# Side-chain requirements of a minibinder for the molybdopterin synthase sulfur carrier subunit

The surface covered by the binder was a largely hydrophobic patch on the molybdopterin synthase sulfur carrier subunit from Chloroflexota. It ran from a short helix bearing a phenylalanine, through the adjoining loop, to a pair of prolines near the C terminus, with polar groups along one border.

Target sequence: MTTVHVRLYAGLQDMIGARDIDMDLPAGATVARLREQLGQQYPVVQAFLPVLVCAVDEEYVPNEHVLREGDRVALIPPVSGGR

Starting minibinder, 94 residues: SMSLPELIALGGAFIIISYLMEVLGDDSPEGIKELAKELEKDPNKKKEVAKKNAKQGNISEERAEELIDLGIEYIKKNPVKEVYKAFKKFMGLP

Predicted structure:
């Protein structure tokens, strides 16, 4: 099992009712697995997760990124820095 | 509070708005309405938006298309400025 720390902002924070949550994932789990498990645990946010990108330790990562014990994960808007 | 089907449709509207901002560089309520109309009439454009969202969100392209269809209907039934305001609030944008 791998435990990661998920920081929640704005709408996710409001809908889940927490600023930070810990998630236990299978060893070798990716960001894709994190998204699936988060949506299953909190059905209310499931339809909103696809508009967010994932950052690990303040760096954007793809869904294929393998998570490690103690990673700091954030789900954030993709338009920071302007487009 | 919104029902789950209504929340799902709002999530679909957010996919459309996110594409408008990220890809087309438009952050106007009028642009949301124009894109929704375009997606309704152009299946190839809808598939393009769905493919991008499916990859980003780790969902199937079929699921992304379903959400976009629900989002189009939500945008048609609700004041676009209010939908845009909800999107900005959800994203933590000014």
């Amino acid at each position: 099992m791998t435990t990661v720390h998920v920081r929640l902002y704005a709408g996710l924070q409001d809908m889940i009712g927490a600023r930070d949550i810990d998630m236990d994932l299978p060893a070798g789990a990716t960001v894709a697995r994190l998204r699936e498990q988060l949506g299953q645990q909190y059905p209310v946010v499931q339809a909103f997760l696809p508009v967010l990108v994932c950052a690990v330790d303040e760096e954007y990562v793809p869904n294929e990124h393998v998570l490690r014990e103690g990673d700091r994960v954030a789900l954030i808007p993709p338009v920071s820095g302007g487009r | 509070s919104m029902s789950l089907p209504e929340l799902i449709a709002l999530g679909g509207a957010f996919i459309i708005i996110s594409y408008l901002m990220e890809v087309l560089g438009d952050d106007s309520p009028e642009g949301i309405k124009e894109l929704a109309k375009e997606l309704e009439k152009d299946p190839n454009k809808k598939k393009e938006v769905a493919k991008k969202n499916a990859k980003q969100g780790n969902i199937s392209e079929e699921r992304a298309e379903e959400l976009i269809d629900l989002g189009i209907e939500y945008i048609k039934k609700n004041p676009v400025k209010e939908v845009y305001k909800a999107f900005k609030k959800f994203m933590g944008l000014p």

In the starting complex, binder helix 1 set Leu7, Leu10 and Phe14 against target Phe48, and Ile8 against target Ala47. Helix 3 and the following loop formed hydrogen bonds around target Pro50 and Asn63, while Phe90 and Met91 of helix 5 covered hydrophobic residues including target Leu52.

All structures and binding outcomes described here were computed predictions rather than measurements. Each mutant carried one replacement and was compared with the incumbent, the best design up to that point.

## Helices 5 and 1 around target Phe48

When p.Ala86Leu was introduced, the predicted complex was about as tight as before. Neither alanine nor leucine at this helix 5 position made a lasting contact with the target, so the added hydrophobic surface apparently had no partner. Elsewhere, binder Met21 lost its contact with target Val79. The starting design remained the incumbent.

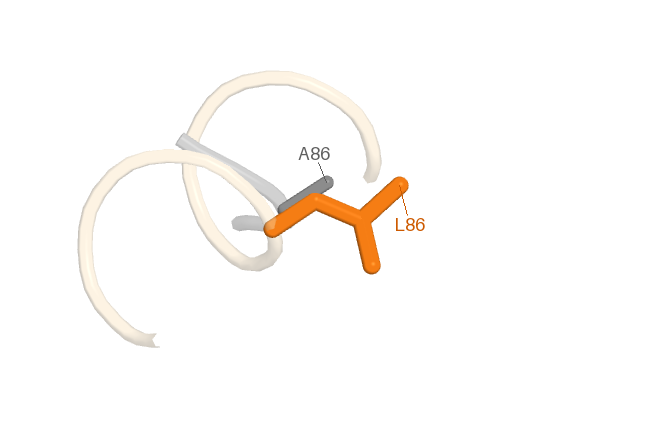
The p.Ala86Leu site, with the old side chain in gray and the new in orange; target residues, blue in close-ups, were too distant to be drawn. Only one of the repeated predictions is pictured each time, with dashes for its possible hydrogen bonds; some don't hold up in repeat predictions, and the text doesn't count them.

With p.Gly11Ala included, the binder was predicted to underperform the incumbent. Binder Gly11, in helix 1, had only grazed target Ala47 and Phe48, whereas alanine pressed against both. Binder Leu7 and Leu10 lost Phe48, although new contacts formed with target Val44 and Pro50. The methyl group probably acted as a wedge where glycine had allowed the helix to lie close. Glycine was retained.

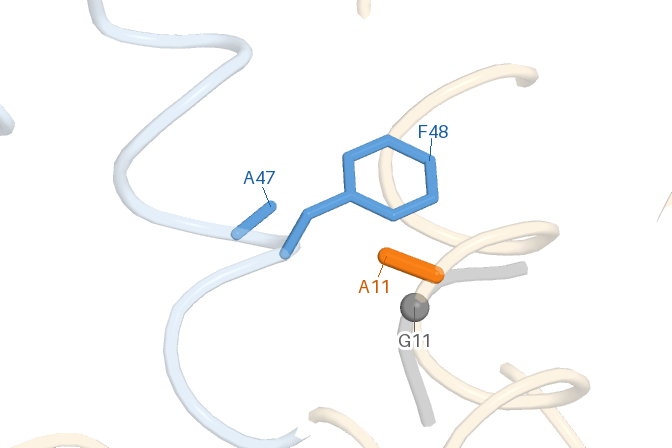
The p.Gly11Ala replacement beside target Ala47 and Phe48.

The replacement p.Phe14Trp was expected to lower affinity sharply. Binder Phe14 had rested against target Phe48, but the mutant could not be placed reliably on the target. The larger indole may not have fitted a space suited to a phenyl ring, though no dependable structure was available to confirm this. The mutant was discarded.

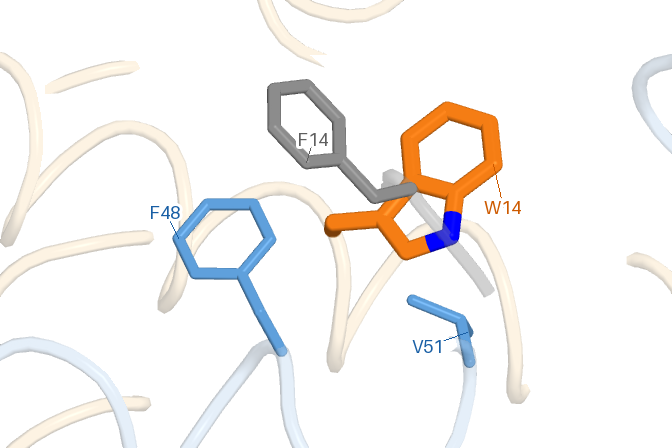
The p.Phe14Trp replacement with target Phe48 and Val51.

## The borders at target Asn63, Val44 and Gln46

When p.Lys55Arg was introduced into the incumbent, modelled binding was essentially unchanged. This helix 3 residue formed a hydrogen bond to target Asn63 through its backbone, which arginine could supply as well as lysine. Binder Met21 and Glu22 both lost target Val79 without evident cost. The replacement was not kept.

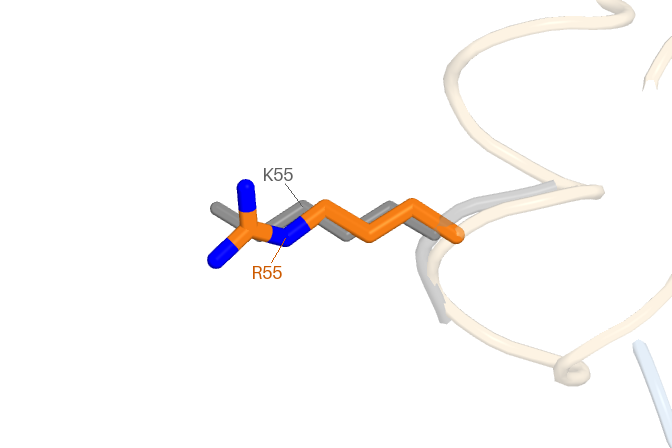
The binder side chains exchanged in p.Lys55Arg.

When p.Leu4Glu was introduced, the predicted complex became tighter. Leu4, at the start of binder helix 1, had only brushed target Pro43, whereas glutamate lay against target Val44. Its neighbours also changed partners: binder Leu7 left target Phe48 for Met15 and Val44, and binder Ile8 gained target Pro43. Further along the helix, contacts with target Pro78 and Val79 were lost.

Glutamate can pack through its methylene groups while leaving its carboxylate in water, and a negative charge suits the N terminus of a helix. Either property may have helped to seat this end of the binder. This mutant became the incumbent.

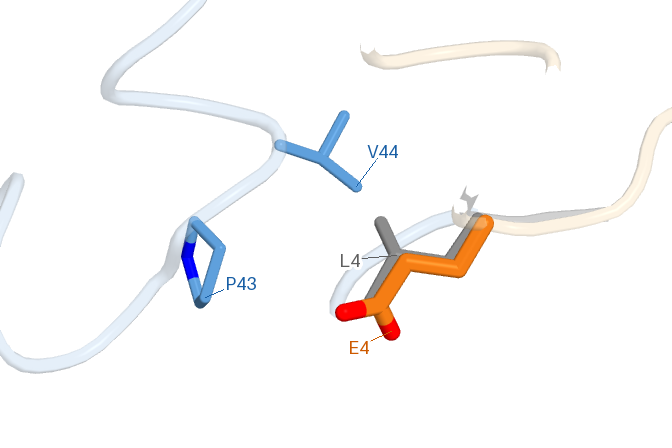
The p.Leu4Glu replacement near target Pro43 and Val44, with the old binder laid onto the new pose.

As long as p.Arg63Gln was included, the binder was predicted to fall far short of the incumbent. Arg63 of binder helix 4 had formed a hydrogen bond to target Gln46, and the shorter glutamine held no stable contact. The binder shifted, losing the newly acquired contacts of its helix 1 residues Glu4 with target Val44, Leu7 with target Met15 and Ile8 with target Pro43. Arginine's reach therefore seemed to help fix the orientation of the whole binder, and it was retained.

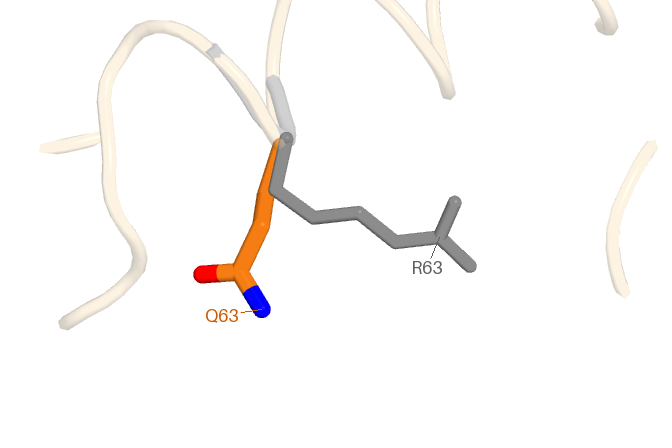
The p.Arg63Gln site, with the old binder superimposed on the new pose.

## Helix 5 and the target stretch from Pro43 to Pro50

The replacement p.Ala86Lys was expected to leave affinity intact. Lysine, like alanine and leucine before it, found no lasting partner on the target. Binder Phe14 gained a contact with target Val51, but this brought no clear advantage, and the incumbent stood.

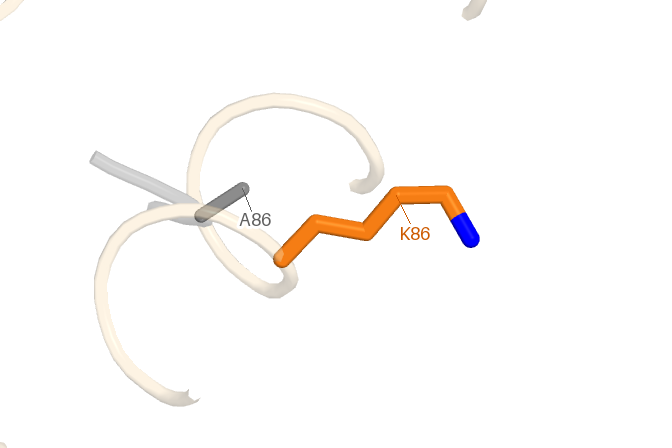
The binder side chains exchanged in p.Ala86Lys.

When p.Asn53Ser was introduced into the incumbent, predicted binding improved. In the incumbent, this helix 3 asparagine lay against target Pro50, and serine did the same, so the contacts did not explain the gain. A smaller polar side chain may simply have fitted more easily beside the rigid proline ring. The new incumbent carried both p.Leu4Glu and p.Asn53Ser.

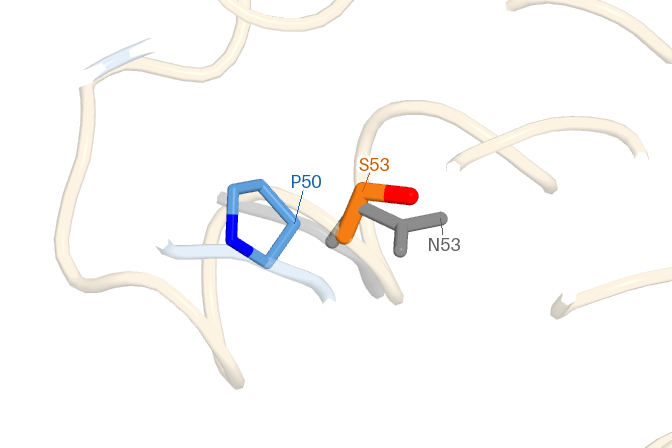
The p.Asn53Ser replacement beside target Pro50.

On introduction of p.Ile8Val, the modelled complex was weaker. Binder Ile8 had spanned target Pro43, Val44 and Ala47; valine, shorter by a carbon, no longer reached Pro43. Binder Phe90 also lost the packing and backbone hydrogen bond that it had by then established with target Tyr9. Isoleucine probably filled this hydrophobic site more completely, and it stayed.

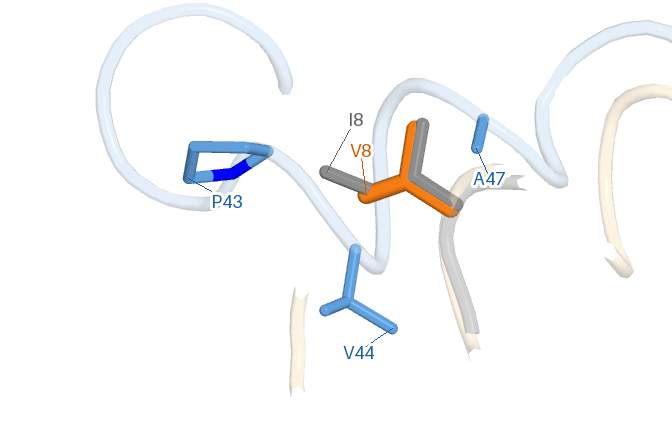
The p.Ile8Val replacement with target Pro43, Val44 and Ala47.

## Helices 5, 3 and 2, and the contact at target Tyr9

With p.Tyr84Phe included, the binder was predicted to track the incumbent closely. Neither ring at this helix 5 position engaged the target consistently, so removing the hydroxyl cost no interfacial hydrogen bond. Tyrosine was kept.

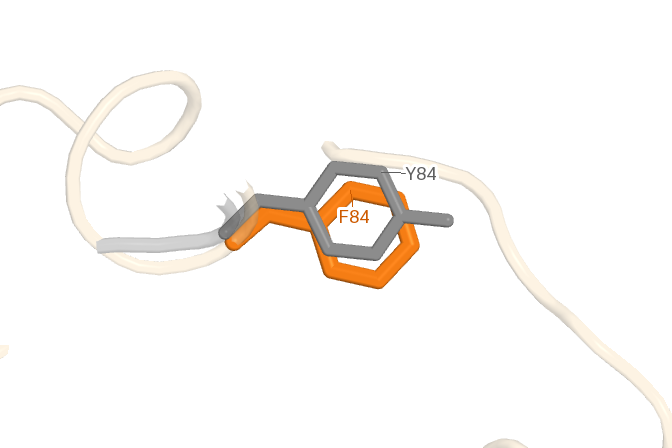
The aromatic side chains exchanged in p.Tyr84Phe.

The replacement p.Ala86Leu, now made alongside Glu4 and Ser53, was expected to leave affinity about the same. Leucine again made no persistent target contact and was not adopted. Binder Phe90 gained target Leu12 and lost its interactions with target Tyr9. Because that loss was tolerated here, the missing Pro43 contact seemed the likelier cause of the Val8 result, although Leu12 may have compensated in this mutant.

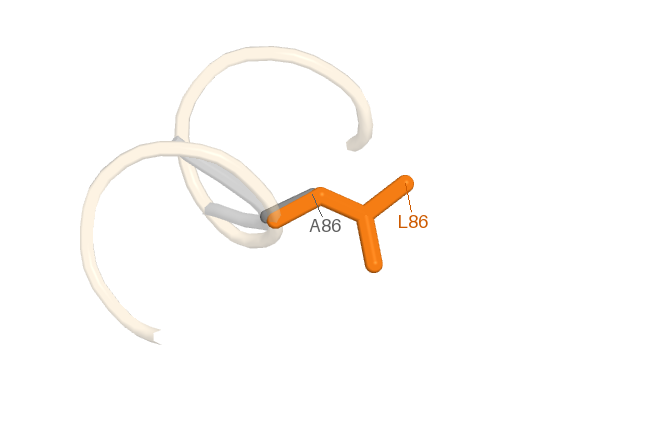
Alanine and leucine at the p.Ala86Leu site.

When p.Lys45Phe was introduced into the incumbent, computed binding hardly moved. Neither residue at this helix 3 position held a contact with the target, which presumably left the new ring nothing to bury against. Binder Phe90 again traded packing against target Tyr9 for Leu12. The incumbent was unchanged.

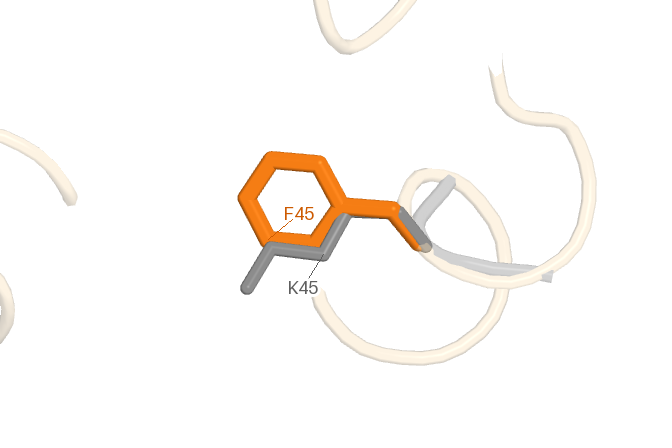
The binder side chains exchanged in p.Lys45Phe.

When p.Lys37Glu was introduced, the predicted complex was neither clearly tighter nor weaker. This helix 2 position had no stable partner with either charge, suggesting little electrostatic influence on the interface. Binder Phe90 picked up target Leu12 without apparent benefit, and lysine stayed.

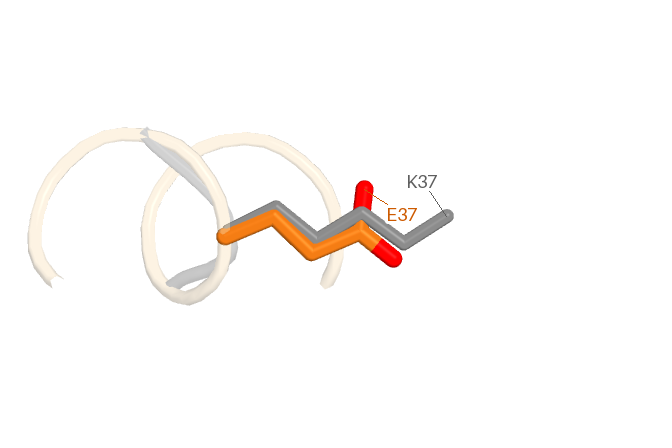
Lysine and glutamate at the p.Lys37Glu site.

A binder that included p.Lys89Leu was predicted to perform much like the incumbent. Although adjacent to Phe90 in helix 5, Lys89 only skimmed target Tyr9, and leucine did no more. Greater hydrophobicity did not turn this marginal approach into real packing, and the replacement was set aside.

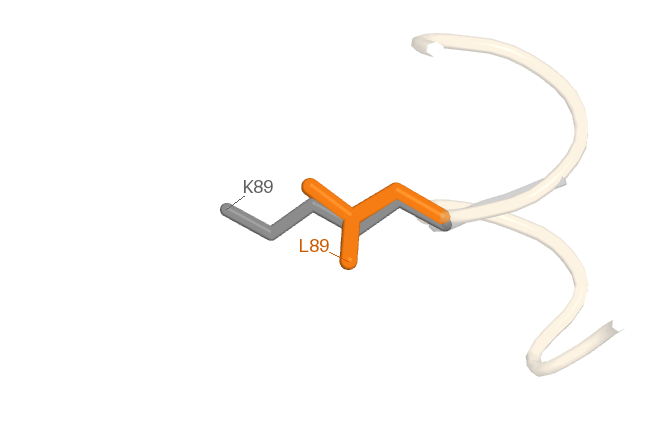
The binder side chains exchanged in p.Lys89Leu.

The replacement p.Lys89Glu was expected to preserve affinity. Glutamate gave up even the glancing contact with target Tyr9. Since positive, hydrophobic and negative side chains all fared alike, that contact probably contributed little. Lysine remained.

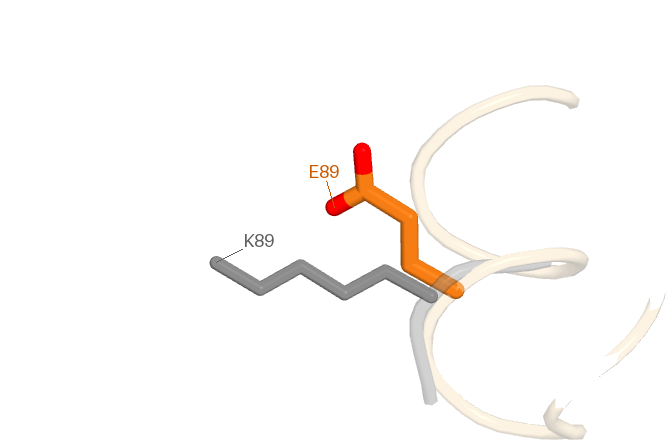
Lysine and glutamate at the p.Lys89Glu site.

## Helix 4 and the turn from helix 3

When p.Leu67Phe was introduced into the incumbent, predicted binding was left essentially unchanged. Leu67 of binder helix 4 had rested on target Ala47, and phenylalanine extended the contact to target Gln46. The site evidently had room for a ring, but covering a polar glutamine may have offered little hydrophobic return. Leucine was kept.

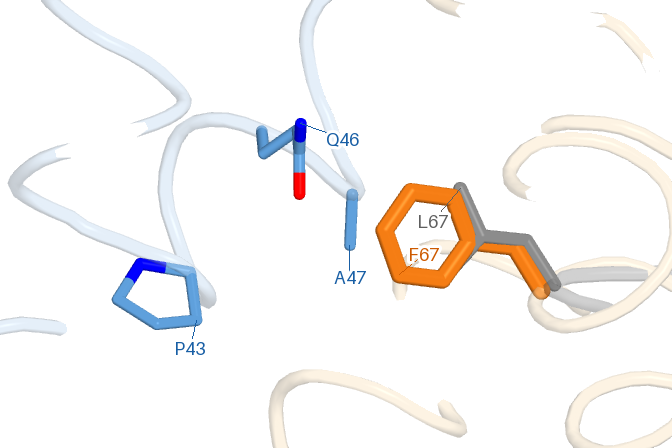
The p.Leu67Phe replacement with target Pro43, Gln46 and Ala47.

When p.Asn58Tyr was introduced, the complex was predicted to be far weaker. Asn58, in the binder loop after helix 3, had formed a hydrogen bond to the backbone of target Ala32 and nestled against target Ala32 and Arg35. With tyrosine, no trustworthy binding arrangement emerged. A bulky phenol probably could neither fit this site nor reproduce the short reach of the amide. The mutant was discarded.

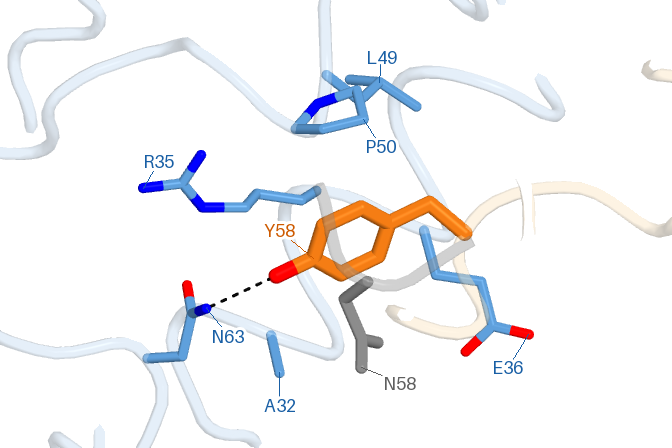
The p.Asn58Tyr replacement among target Ala32, Arg35, Glu36, Leu49, Pro50 and Asn63.

With p.Lys55Ile included, the binder was expected to stay level with the incumbent. Its backbone hydrogen bond to target Asn63 survived, as it had with arginine, consistent with a position where the side chain mattered little. Binder Gln56 lost its own backbone bond to Asn63, and binder Phe90 its packing against target Tyr9, without a clear penalty. The replacement was not carried forward.

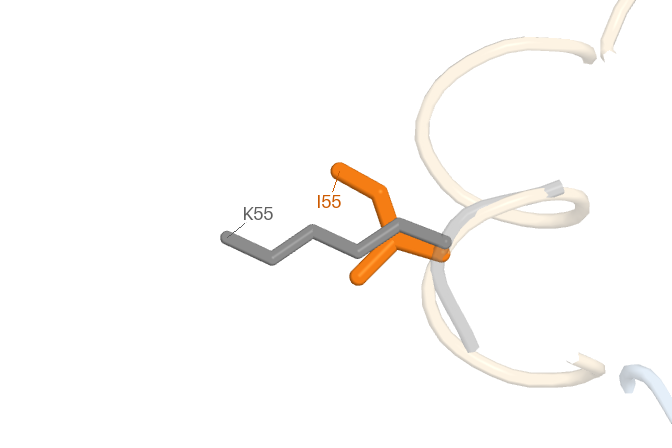
The binder side chains exchanged in p.Lys55Ile.

## The interface as a whole

The best design combined p.Leu4Glu and p.Asn53Ser. It was predicted to bind far better than the starting design, and its interface was modelled with confidence.

Final sequence: SMSEPELIALGGAFIIISYLMEVLGDDSPEGIKELAKELEKDPNKKKEVAKKSAKQGNISEERAEELIDLGIEYIKKNPVKEVYKAFKKFMGLP

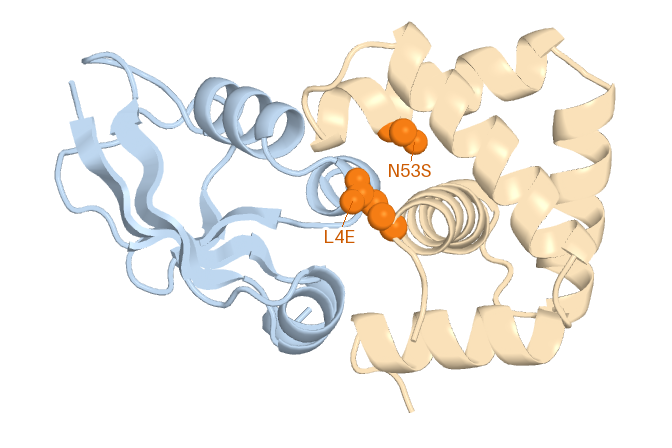
The final complex, with the target in pale blue, the binder in pale orange and the side chains from p.Leu4Glu and p.Asn53Ser as orange spheres.

The predictions favored a closely fitted hydrophobic centre, with binder Leu10, Phe14 and Phe90 around target Phe48. Along helix 1, they preferred phenylalanine to tryptophan at position 14, glycine to alanine at 11, and isoleucine to valine at 8, where the longer side chain reached target Pro43. At the margins they favored glutamate at binder position 4, against target Val44, and the small serine at 53, against target Pro50.

They also favored particular polar side chains: a compact asparagine at binder position 58 for the backbone of target Ala32, and a long arginine at 63 for target Gln46. Binder Gln56 supplied further hydrogen bonds, and binder Met91 and Leu93 covered target Pro77 to Val79, although these positions, like Leu10 and Phe90, were never varied.

The changes to avoid, on these predictions, were added bulk at binder positions 11, 14 and 58 and shorter side chains at 8 and 63. The replacements tried at 37, 45, 55, 67, 84, 86 and 89 were tolerated but offered no clear predicted gain.